# Tuning a nanobody against ubiquitin-related modifier 1

Our target is ubiquitin-related modifier 1, a small ubiquitin-like protein, here from the fungal group Dikarya. The site we are looking at is a face of its beta sheet, together with the neighboring loops and helices.

Target sequence: MTAESADAGEKINLVVEFSGGLEMLFSDQRRHKISIPAVNKEGKPATIASLIGYLCENTMKDSRKELFILDGHLRPGILALINDADWELEGEEAYEVQSGDNILFVSTLHGG

Starting nanobody, 122 residues: EVQLVESGGGVVQPGGSLRLSCAASGFTYNLLLMYWYRQAAGIERELIASIKKGGGIKYADSVKGRFTISRDNSENTMYLQMNSLRAEDTGLYYCVKIDRDPELGGQAVEVWGQGTLVTVSS

The two are predicted to dock like this:
């Protein structure tokens, strides 16, 4: 049993990709290598929901958050793939992210 | 490199039908998603149908029940069957593919076709 603090914080290293125009919210960069805390603010393992919040607060360089997130959830019409599989098969926002995961978000509602 | 070519567009009367084809030429490395967009003059592109790796299919409410997307993986061809066409369906129809590009380190990239025009008028 380790005495390590949850705030001392292991990181999860992810590749996050954006397509369908979403990349314009993220510095016009399609692929991002990021590290997020392994534990969310509630002390539970980080999930896709944690990742989405992190992206909005730390990675997004555009003020139009409503094009990506709505009420803490991925905006309807954005498709998400976890390691090239449909996130619906993996638990959607509740999927616990792992180091080495590749997460792809594709907007299907707007041009671009 | 994959190139997409749409065909099957044309002029039809309201209530008519058309079948669009989207043929991919070249190599497909890891096909993740394919879809049809449409764009009318002065309007944002609208996603109308998508098919995912693994076979998941989704439709926009505006076409649900009238349009059917399908794919023949052995021919690397996607189809859009459009029935009960309305004037509002007039536009340029694009097929789009998300594939991984090994020359870009496996980055997911969009490939667009040139579009095929559908005109619905009496």

We number sequentially along each chain, without an antibody scheme. On the target, Leu79, Leu81, Leu104 and Val106 form a hydrophobic patch. Around it lie the acidic Glu17, Glu23, Asp84, Asp86 and Glu88, and the basic Arg30 and Arg31.

Each trial makes one or two swaps in the baseline, our best nanobody so far. All the structures and outcomes are computed predictions, untested by experiment.

## Trial 1: Arg100→Tyr

We begin in the nanobody's third binding loop, CDR3, where Arg100→Tyr is predicted to diminish binding. The arginine forms salt bridges with target Glu17 and Asp84 and a hydrogen bond with Asn102, despite lying near Arg31. Tyrosine has no charge to offer those acids, and the variant cannot be placed reliably on the target.

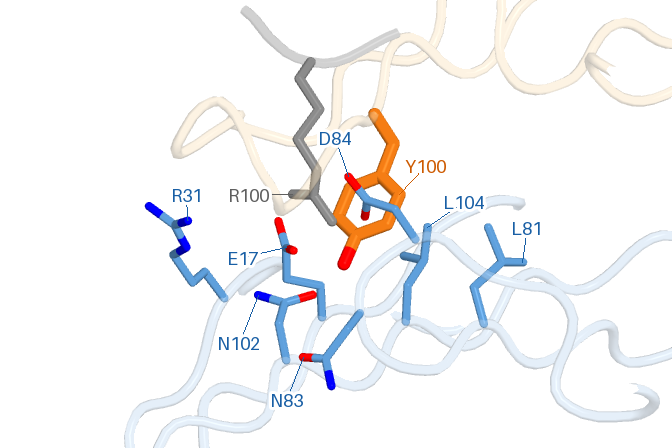
Arg100→Tyr laid onto the baseline pose near target Glu17, Asp84 and Asn102, with the old side chain gray, the new one orange and target residues blue. Only one of the repeated predictions is pictured each time, with dashes for its possible hydrogen bonds; the description keeps to bonds found in a majority of the models.

## Trial 2: Arg100→Lys and Gln107→Ser

Together, Arg100→Lys and Gln107→Ser score below the baseline. Gln107, also in CDR3, only grazes target Glu17, Arg30 and Arg31, and the new pose is too uncertain to read. Lysine keeps the charge but lacks arginine's broad hydrogen-bonding head, which may matter, though we cannot separate the swaps.

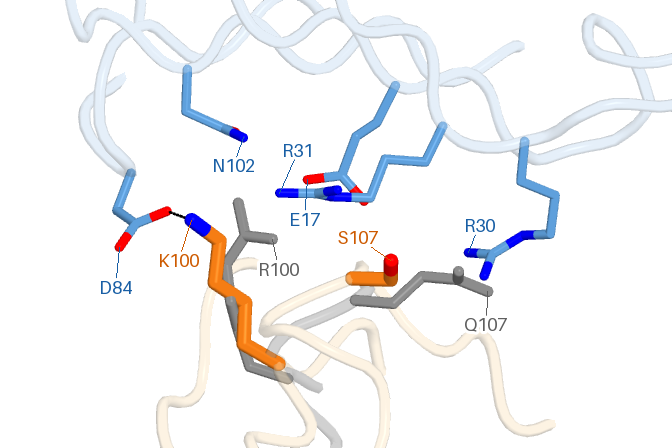
Arg100→Lys and Gln107→Ser, with target Glu17, Arg30, Arg31, Asp84 and Asn102.

## Trial 3: Arg100→His

Arg100→His is predicted to diminish binding. No dependable pose emerges, but histidine is shorter and mostly neutral, so it probably cannot span target Glu17 and Asp84 as arginine does.

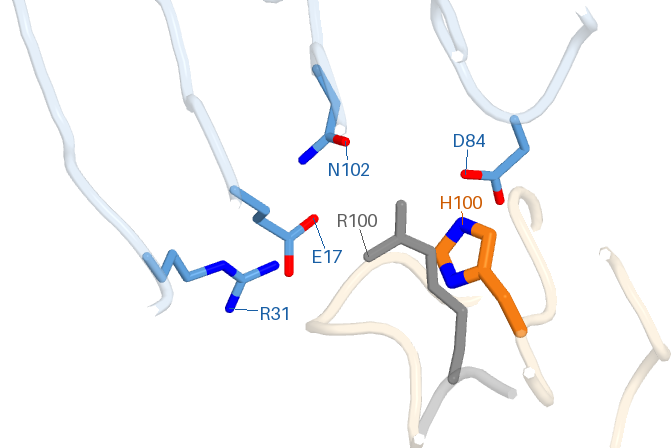
Arg100→His laid onto the baseline pose, beside target Glu17, Arg31, Asp84 and Asn102.

## Trial 4: Tyr35→Val

In CDR1, Tyr35→Val is predicted to boost binding, and we carry it forward. The tyrosine merely brushes target Val106, and valine makes no lasting contact. Around it, binder Leu47 takes over from Leu33 and Lys52 against target Leu79, while binder Gln107 settles against target Arg31. Removing a bulky ring perhaps lets the nanobody seat itself differently.

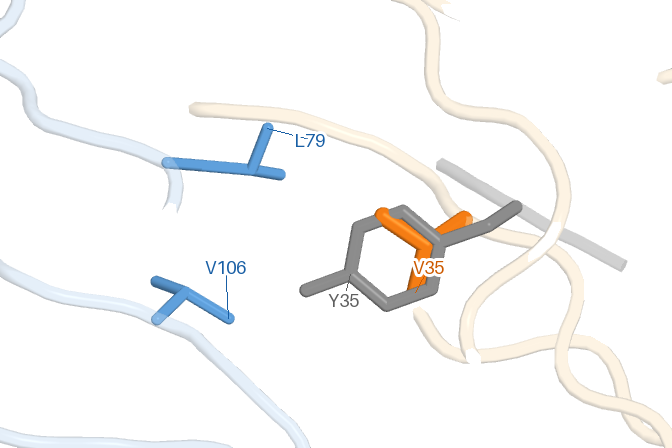
Tyr35→Val, with target Leu79 and Val106.

## Trial 5: Lys58→Leu

Lys58→Leu, in CDR2, scores about level with the baseline, so lysine stays. A salt bridge and packing with target Glu88 give way to hydrophobic contact with Leu79, plausibly an even trade.

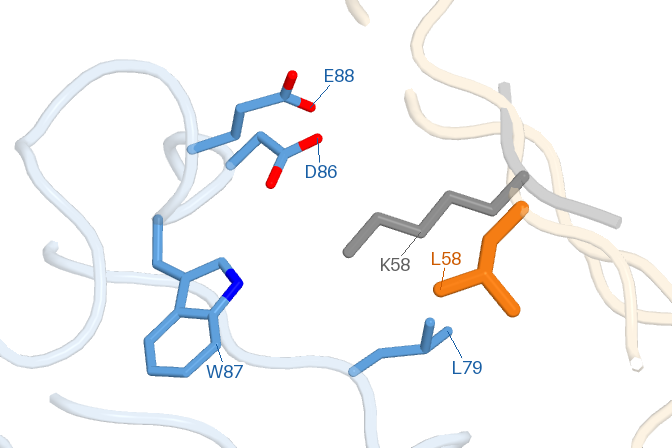
Lys58→Leu among target Leu79, Asp86, Trp87 and Glu88.

## Trial 6: Leu32→Asn and Gly106→Ile

Pairing Leu32→Asn in CDR1 with Gly106→Ile in CDR3 leaves predicted binding essentially unchanged, and we keep neither. Position 32 lets go of target Asp84, while the new isoleucine just reaches target Glu17, where glycine has no regular contact.

The neighbors may compensate. Binder Leu31 now rests on Asp84, and binder Lys52 exchanges its salt bridge with target Asp86 for a hydrogen bond to the Asp84 backbone.

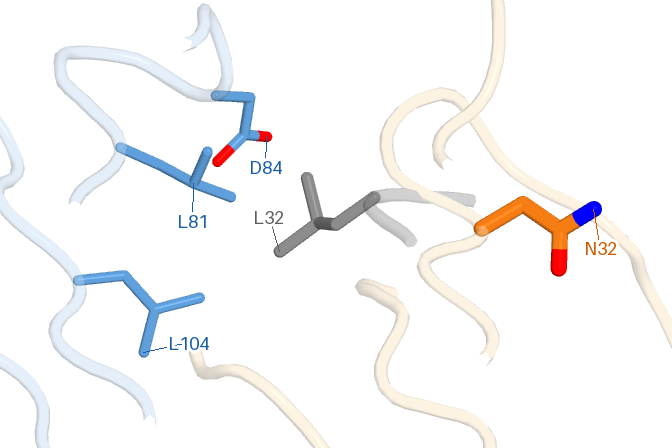
Leu32→Asn, with target Leu81, Asp84 and Leu104.

## Trial 7: Ile98→Leu

With Ile98→Leu in CDR3, the design scores much like the baseline, which stands. Isoleucine sits against target Val106, whereas leucine lightly touches Ser19, Leu104 and Val106. The same hydrophobic bulk in another shape seems acceptable.

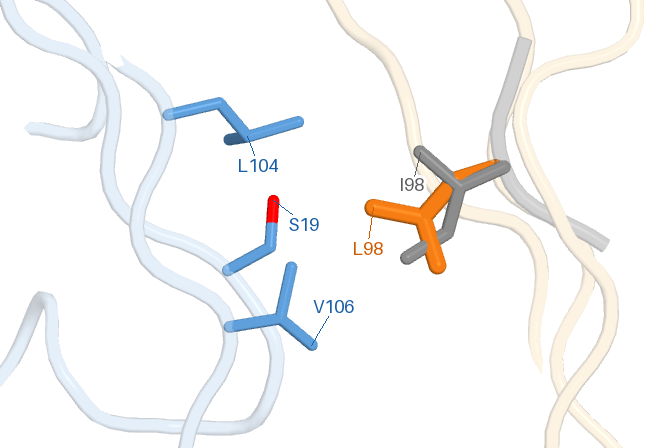
Ile98→Leu facing target Ser19, Leu104 and Val106.

## Trial 8: Ala108→Arg

The CDR3 swap Ala108→Arg scores below the baseline. Alanine lies against target Leu104 and hydrogen-bonds through its backbone to Glu17. Arginine still meets Leu104, forms a salt bridge with Glu17 and bonds to the backbones of target Phe18 and Arg30.

That sounds attractive, but it also brings positive charge close to Arg30. Meanwhile, binder Ile98, Gln107 and Glu110 lose their respective contacts with target Val106, Arg31 and Gly20. Those costs may outweigh the gains.

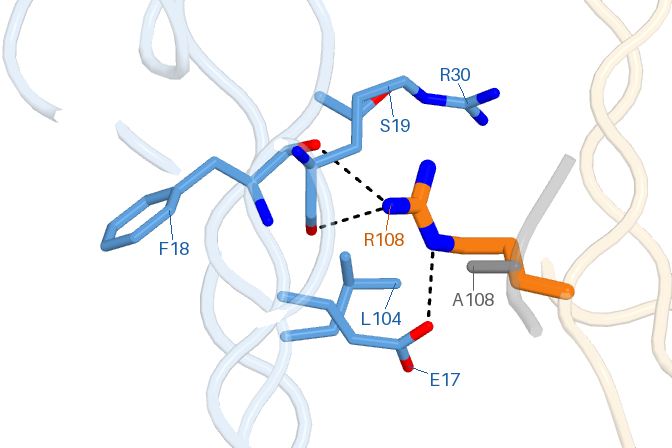
Ala108→Arg, with target Glu17, Phe18, Arg30 and Leu104.

## Trial 9: Arg100→His

On the baseline that now carries Val35, Arg100→His is predicted to diminish binding sharply. We remove the side chain that links target Glu17, Asp84 and Asn102, and again get no trustworthy pose. The CDR1 change apparently does nothing to relieve the need for arginine.

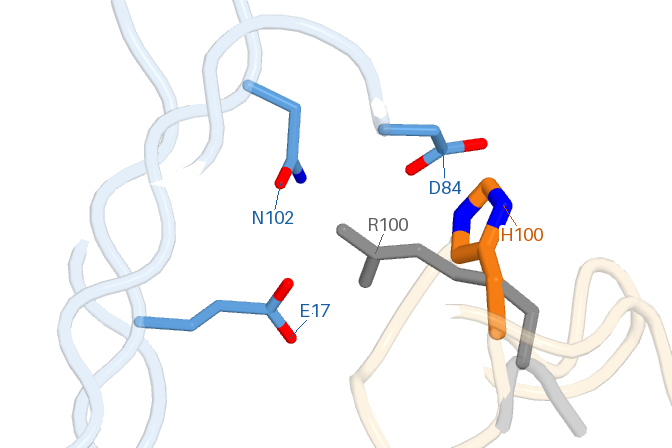
Arg100→His near target Glu17, Asp84 and Asn102.

## Trial 10: Leu32→Ile

Leu32→Ile scores above the baseline and is kept. This CDR1 position stays against target Asp84 and now also reaches Leu104. Isoleucine branches closer to the backbone than leucine, which may help shape the loop, so we cannot assume the added contact is the cause.

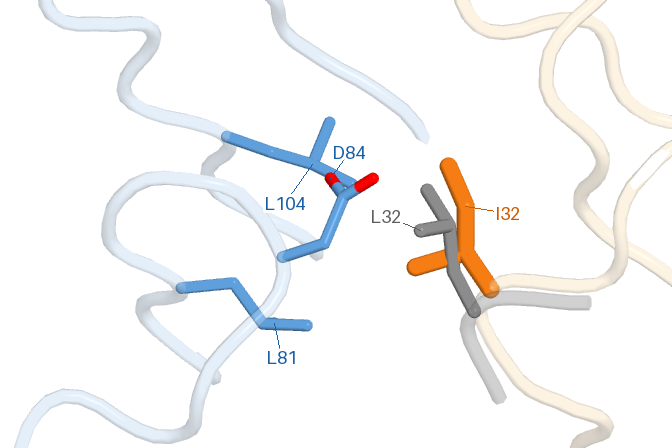
Leu32→Ile beside target Leu81, Asp84 and Leu104.

## Trial 11: Ile98→Leu and Arg100→Gly

Combining Ile98→Leu with Arg100→Gly gives a design that scores far below the baseline. The original residues engage target Val106 and the Glu17–Asp84 pair, while the variant has no convincing placement. Since Leu98 alone is tolerated on an earlier baseline, losing the arginine is the likelier cause.

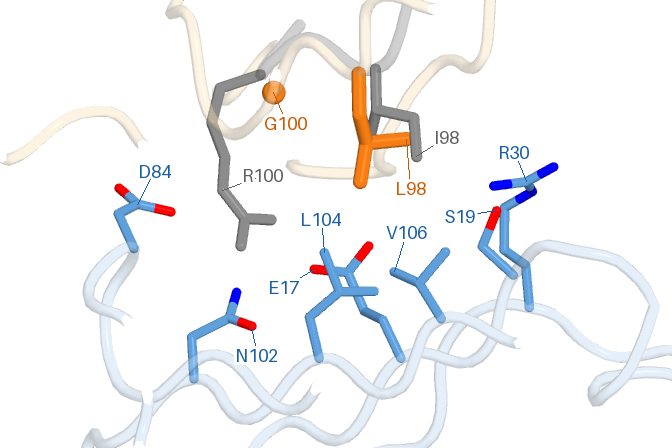
Ile98→Leu and Arg100→Gly, with target Glu17, Asp84, Asn102, Leu104 and Val106.

## Trial 12: Gly105→Asp and Glu110→Asn

Two CDR3 swaps, Gly105→Asp and Glu110→Asn, are jointly predicted to diminish binding. Aspartate gains a salt bridge and a backbone hydrogen bond with target Arg31, which glycine hardly touches. But Glu110's salt bridge with target Arg30 and its bond to the Gly20 backbone give way to a hydrogen bond with Ser19. Binder Leu47 also leaves target Thr108. The loss at position 110 may dominate, though this pair cannot establish that.

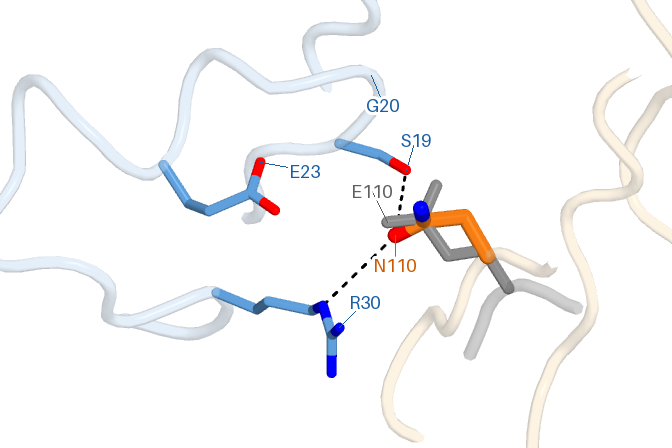
Glu110→Asn among target Ser19, Gly20, Glu23 and Arg30.

## Trial 13: Glu110→Leu

Glu110→Leu scores far below the baseline. The links to target Arg30 and Gly20 disappear, and the nanobody adopts a different pose, with leucine against target Val106 and Thr108. Taken with the asparagine variant, this suggests that glutamate helps orient the binder, even with the target's acidic Glu23 nearby.

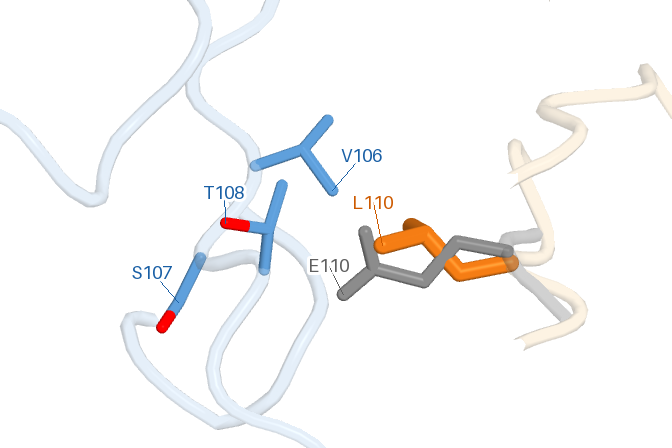
Glu110→Leu with the old binder laid onto the new pose, near target Val106, Ser107 and Thr108.

## Trial 14: Lys52→Thr and Gln107→Arg

Lys52→Thr in CDR2 and Gln107→Arg in CDR3 are together predicted to boost binding, so both join the baseline. Threonine gives up lysine's salt bridge with target Asp86 and only skims Leu81. Arginine lies against target Arg31 as glutamine does, now bringing like charges together. Binder Glu110 picks up packing with target Ser19, but these contacts do not readily explain the gain, and neither swap can take the credit alone.

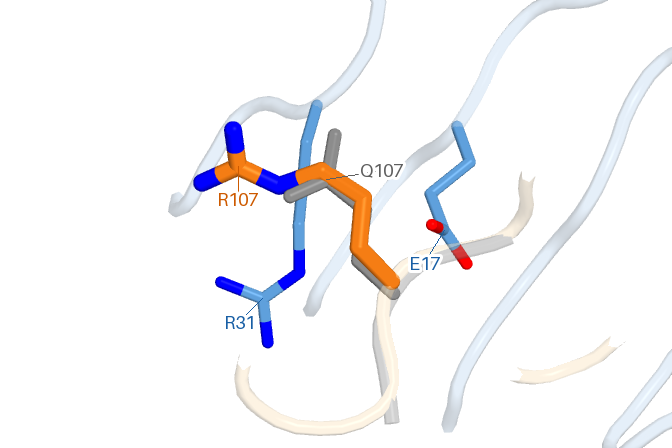
Gln107→Arg, with target Glu17 and Arg31.

## Trial 15: Leu33→Phe

Back in CDR1, Leu33→Phe is predicted to diminish binding greatly. Leucine makes only glancing contact with target Leu79, Leu81 and Leu104, while phenylalanine presses against Leu79, Leu81 and Val106. An aromatic ring on a hydrophobic patch looks sensible, so the contacts leave this result unexplained. Crowding is one possibility.

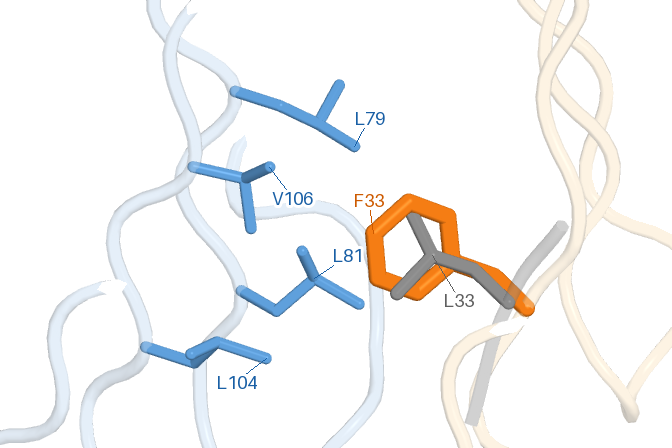
Leu33→Phe over target Leu79, Leu81, Leu104 and Val106.

## Trial 16: Ile98→Val

The Ile98→Val variant scores below the baseline. Packing against target Val106 is lost, leaving a faint touch on Leu104. Leucine also loosens that packing without a clear penalty, so side-chain volume may matter more than any single contact.

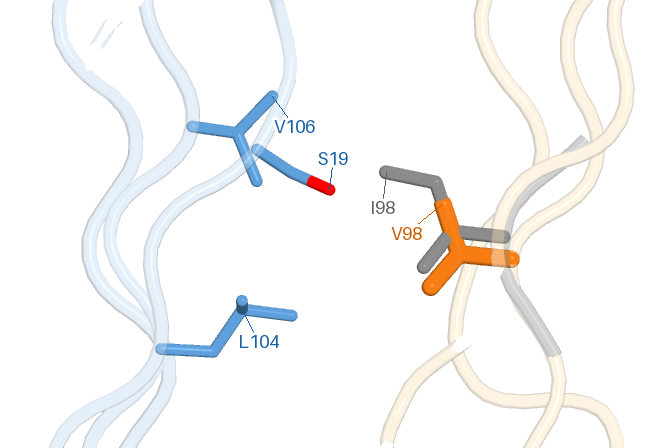
Ile98→Val facing target Ser19, Leu104 and Val106.

## Trial 17: Ile32→Arg

Ile32→Arg is predicted to diminish binding. The new arginine retains contact with target Leu104, forms salt bridges with Glu17 and Asp84, and hydrogen-bonds to Asn102. Notice that those polar partners already belong to binder Arg100, which now loses its Glu17 bridge and its Asn102 hydrogen bond. The two arginines appear to compete for one site.

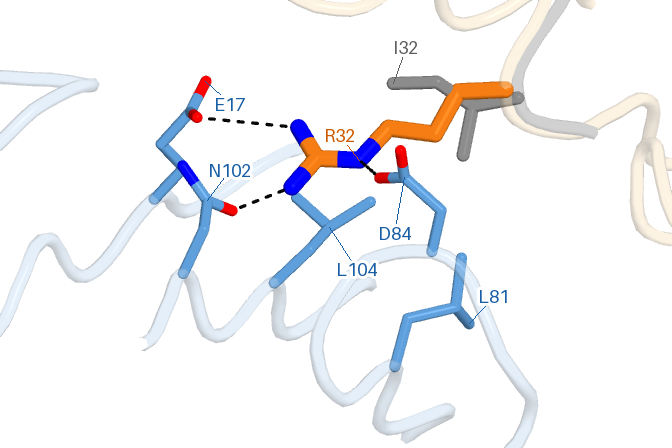
Ile32→Arg, with target Glu17, Asp84, Asn102 and Leu104.

## Trial 18: Gly56→Ser

In CDR2, Gly56→Ser scores above the baseline, and we adopt it. Glycine has no persistent target contact, whereas serine rests against target Asp86. A small polar side chain plausibly suits this acidic edge, and it may also make the loop less flexible.

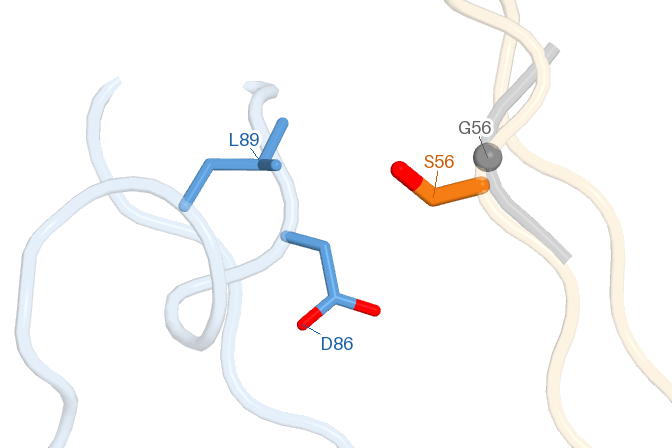
Gly56→Ser beside target Asp86 and Leu89.

## Trial 19: Ile32→Val

Ile32→Val scores on a par with the baseline, so isoleucine remains. Valine holds on to target Asp84 but loses Leu104, while binder Leu33 gains contact with target Leu79. Reaching Leu104 therefore seems dispensable, and the branching that valine shares with isoleucine may be what counts.

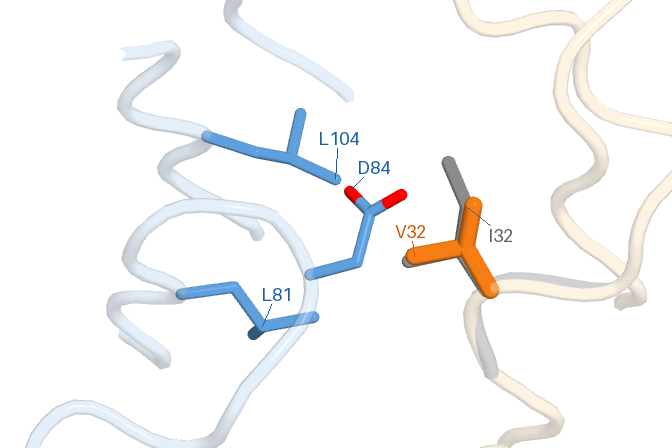
Ile32→Val, with target Leu81, Asp84 and Leu104.

## The design with Leu32→Ile, Tyr35→Val, Lys52→Thr, Gly56→Ser and Gln107→Arg

Our best design carries these five swaps. It scores far above the starting nanobody, and its interface is predicted with confidence.

Final sequence: EVQLVESGGGVVQPGGSLRLSCAASGFTYNLILMVWYRQAAGIERELIASITKGGSIKYADSVKGRFTISRDNSENTMYLQMNSLRAEDTGLYYCVKIDRDPELGGRAVEVWGQGTLVTVSS

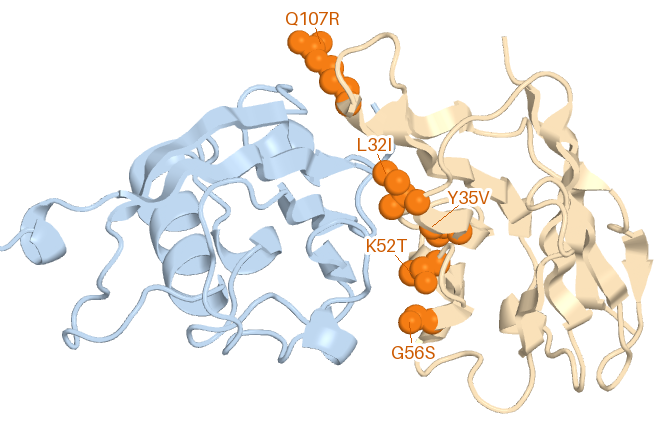
The whole final complex, with the target pale blue, the binder pale orange and the side chains that differ from the start as orange spheres.

So what does this target want from a binder? Above all, the predictions favor two charged anchors in CDR3: arginine at 100, spanning target Glu17, Asp84 and Asn102, and glutamate at 110, meeting target Arg30 and the Gly20 backbone.

Near the hydrophobic patch, they favor aliphatic side chains of the appropriate size: isoleucine or valine at 32, leucine over phenylalanine at 33, valine over tyrosine at 35, and isoleucine or leucine at 98. At the acidic edge, serine at 56 suits target Asp86, while binder Lys58 bridges to Asp86 and Glu88, although leucine does about as well there on an earlier baseline. Binder Thr52 and Arg107 are supported only as a pair. The framework completes the modelled interface, with Tyr37, Glu44 and Leu47 together covering target Leu79, Ser107, Thr108 and His110.

The predictions argue against replacing either anchor, shrinking position 98, putting a bulky ring at 33, or adding arginine at 32 or 108, where new contacts come at the expense of those the binder already makes.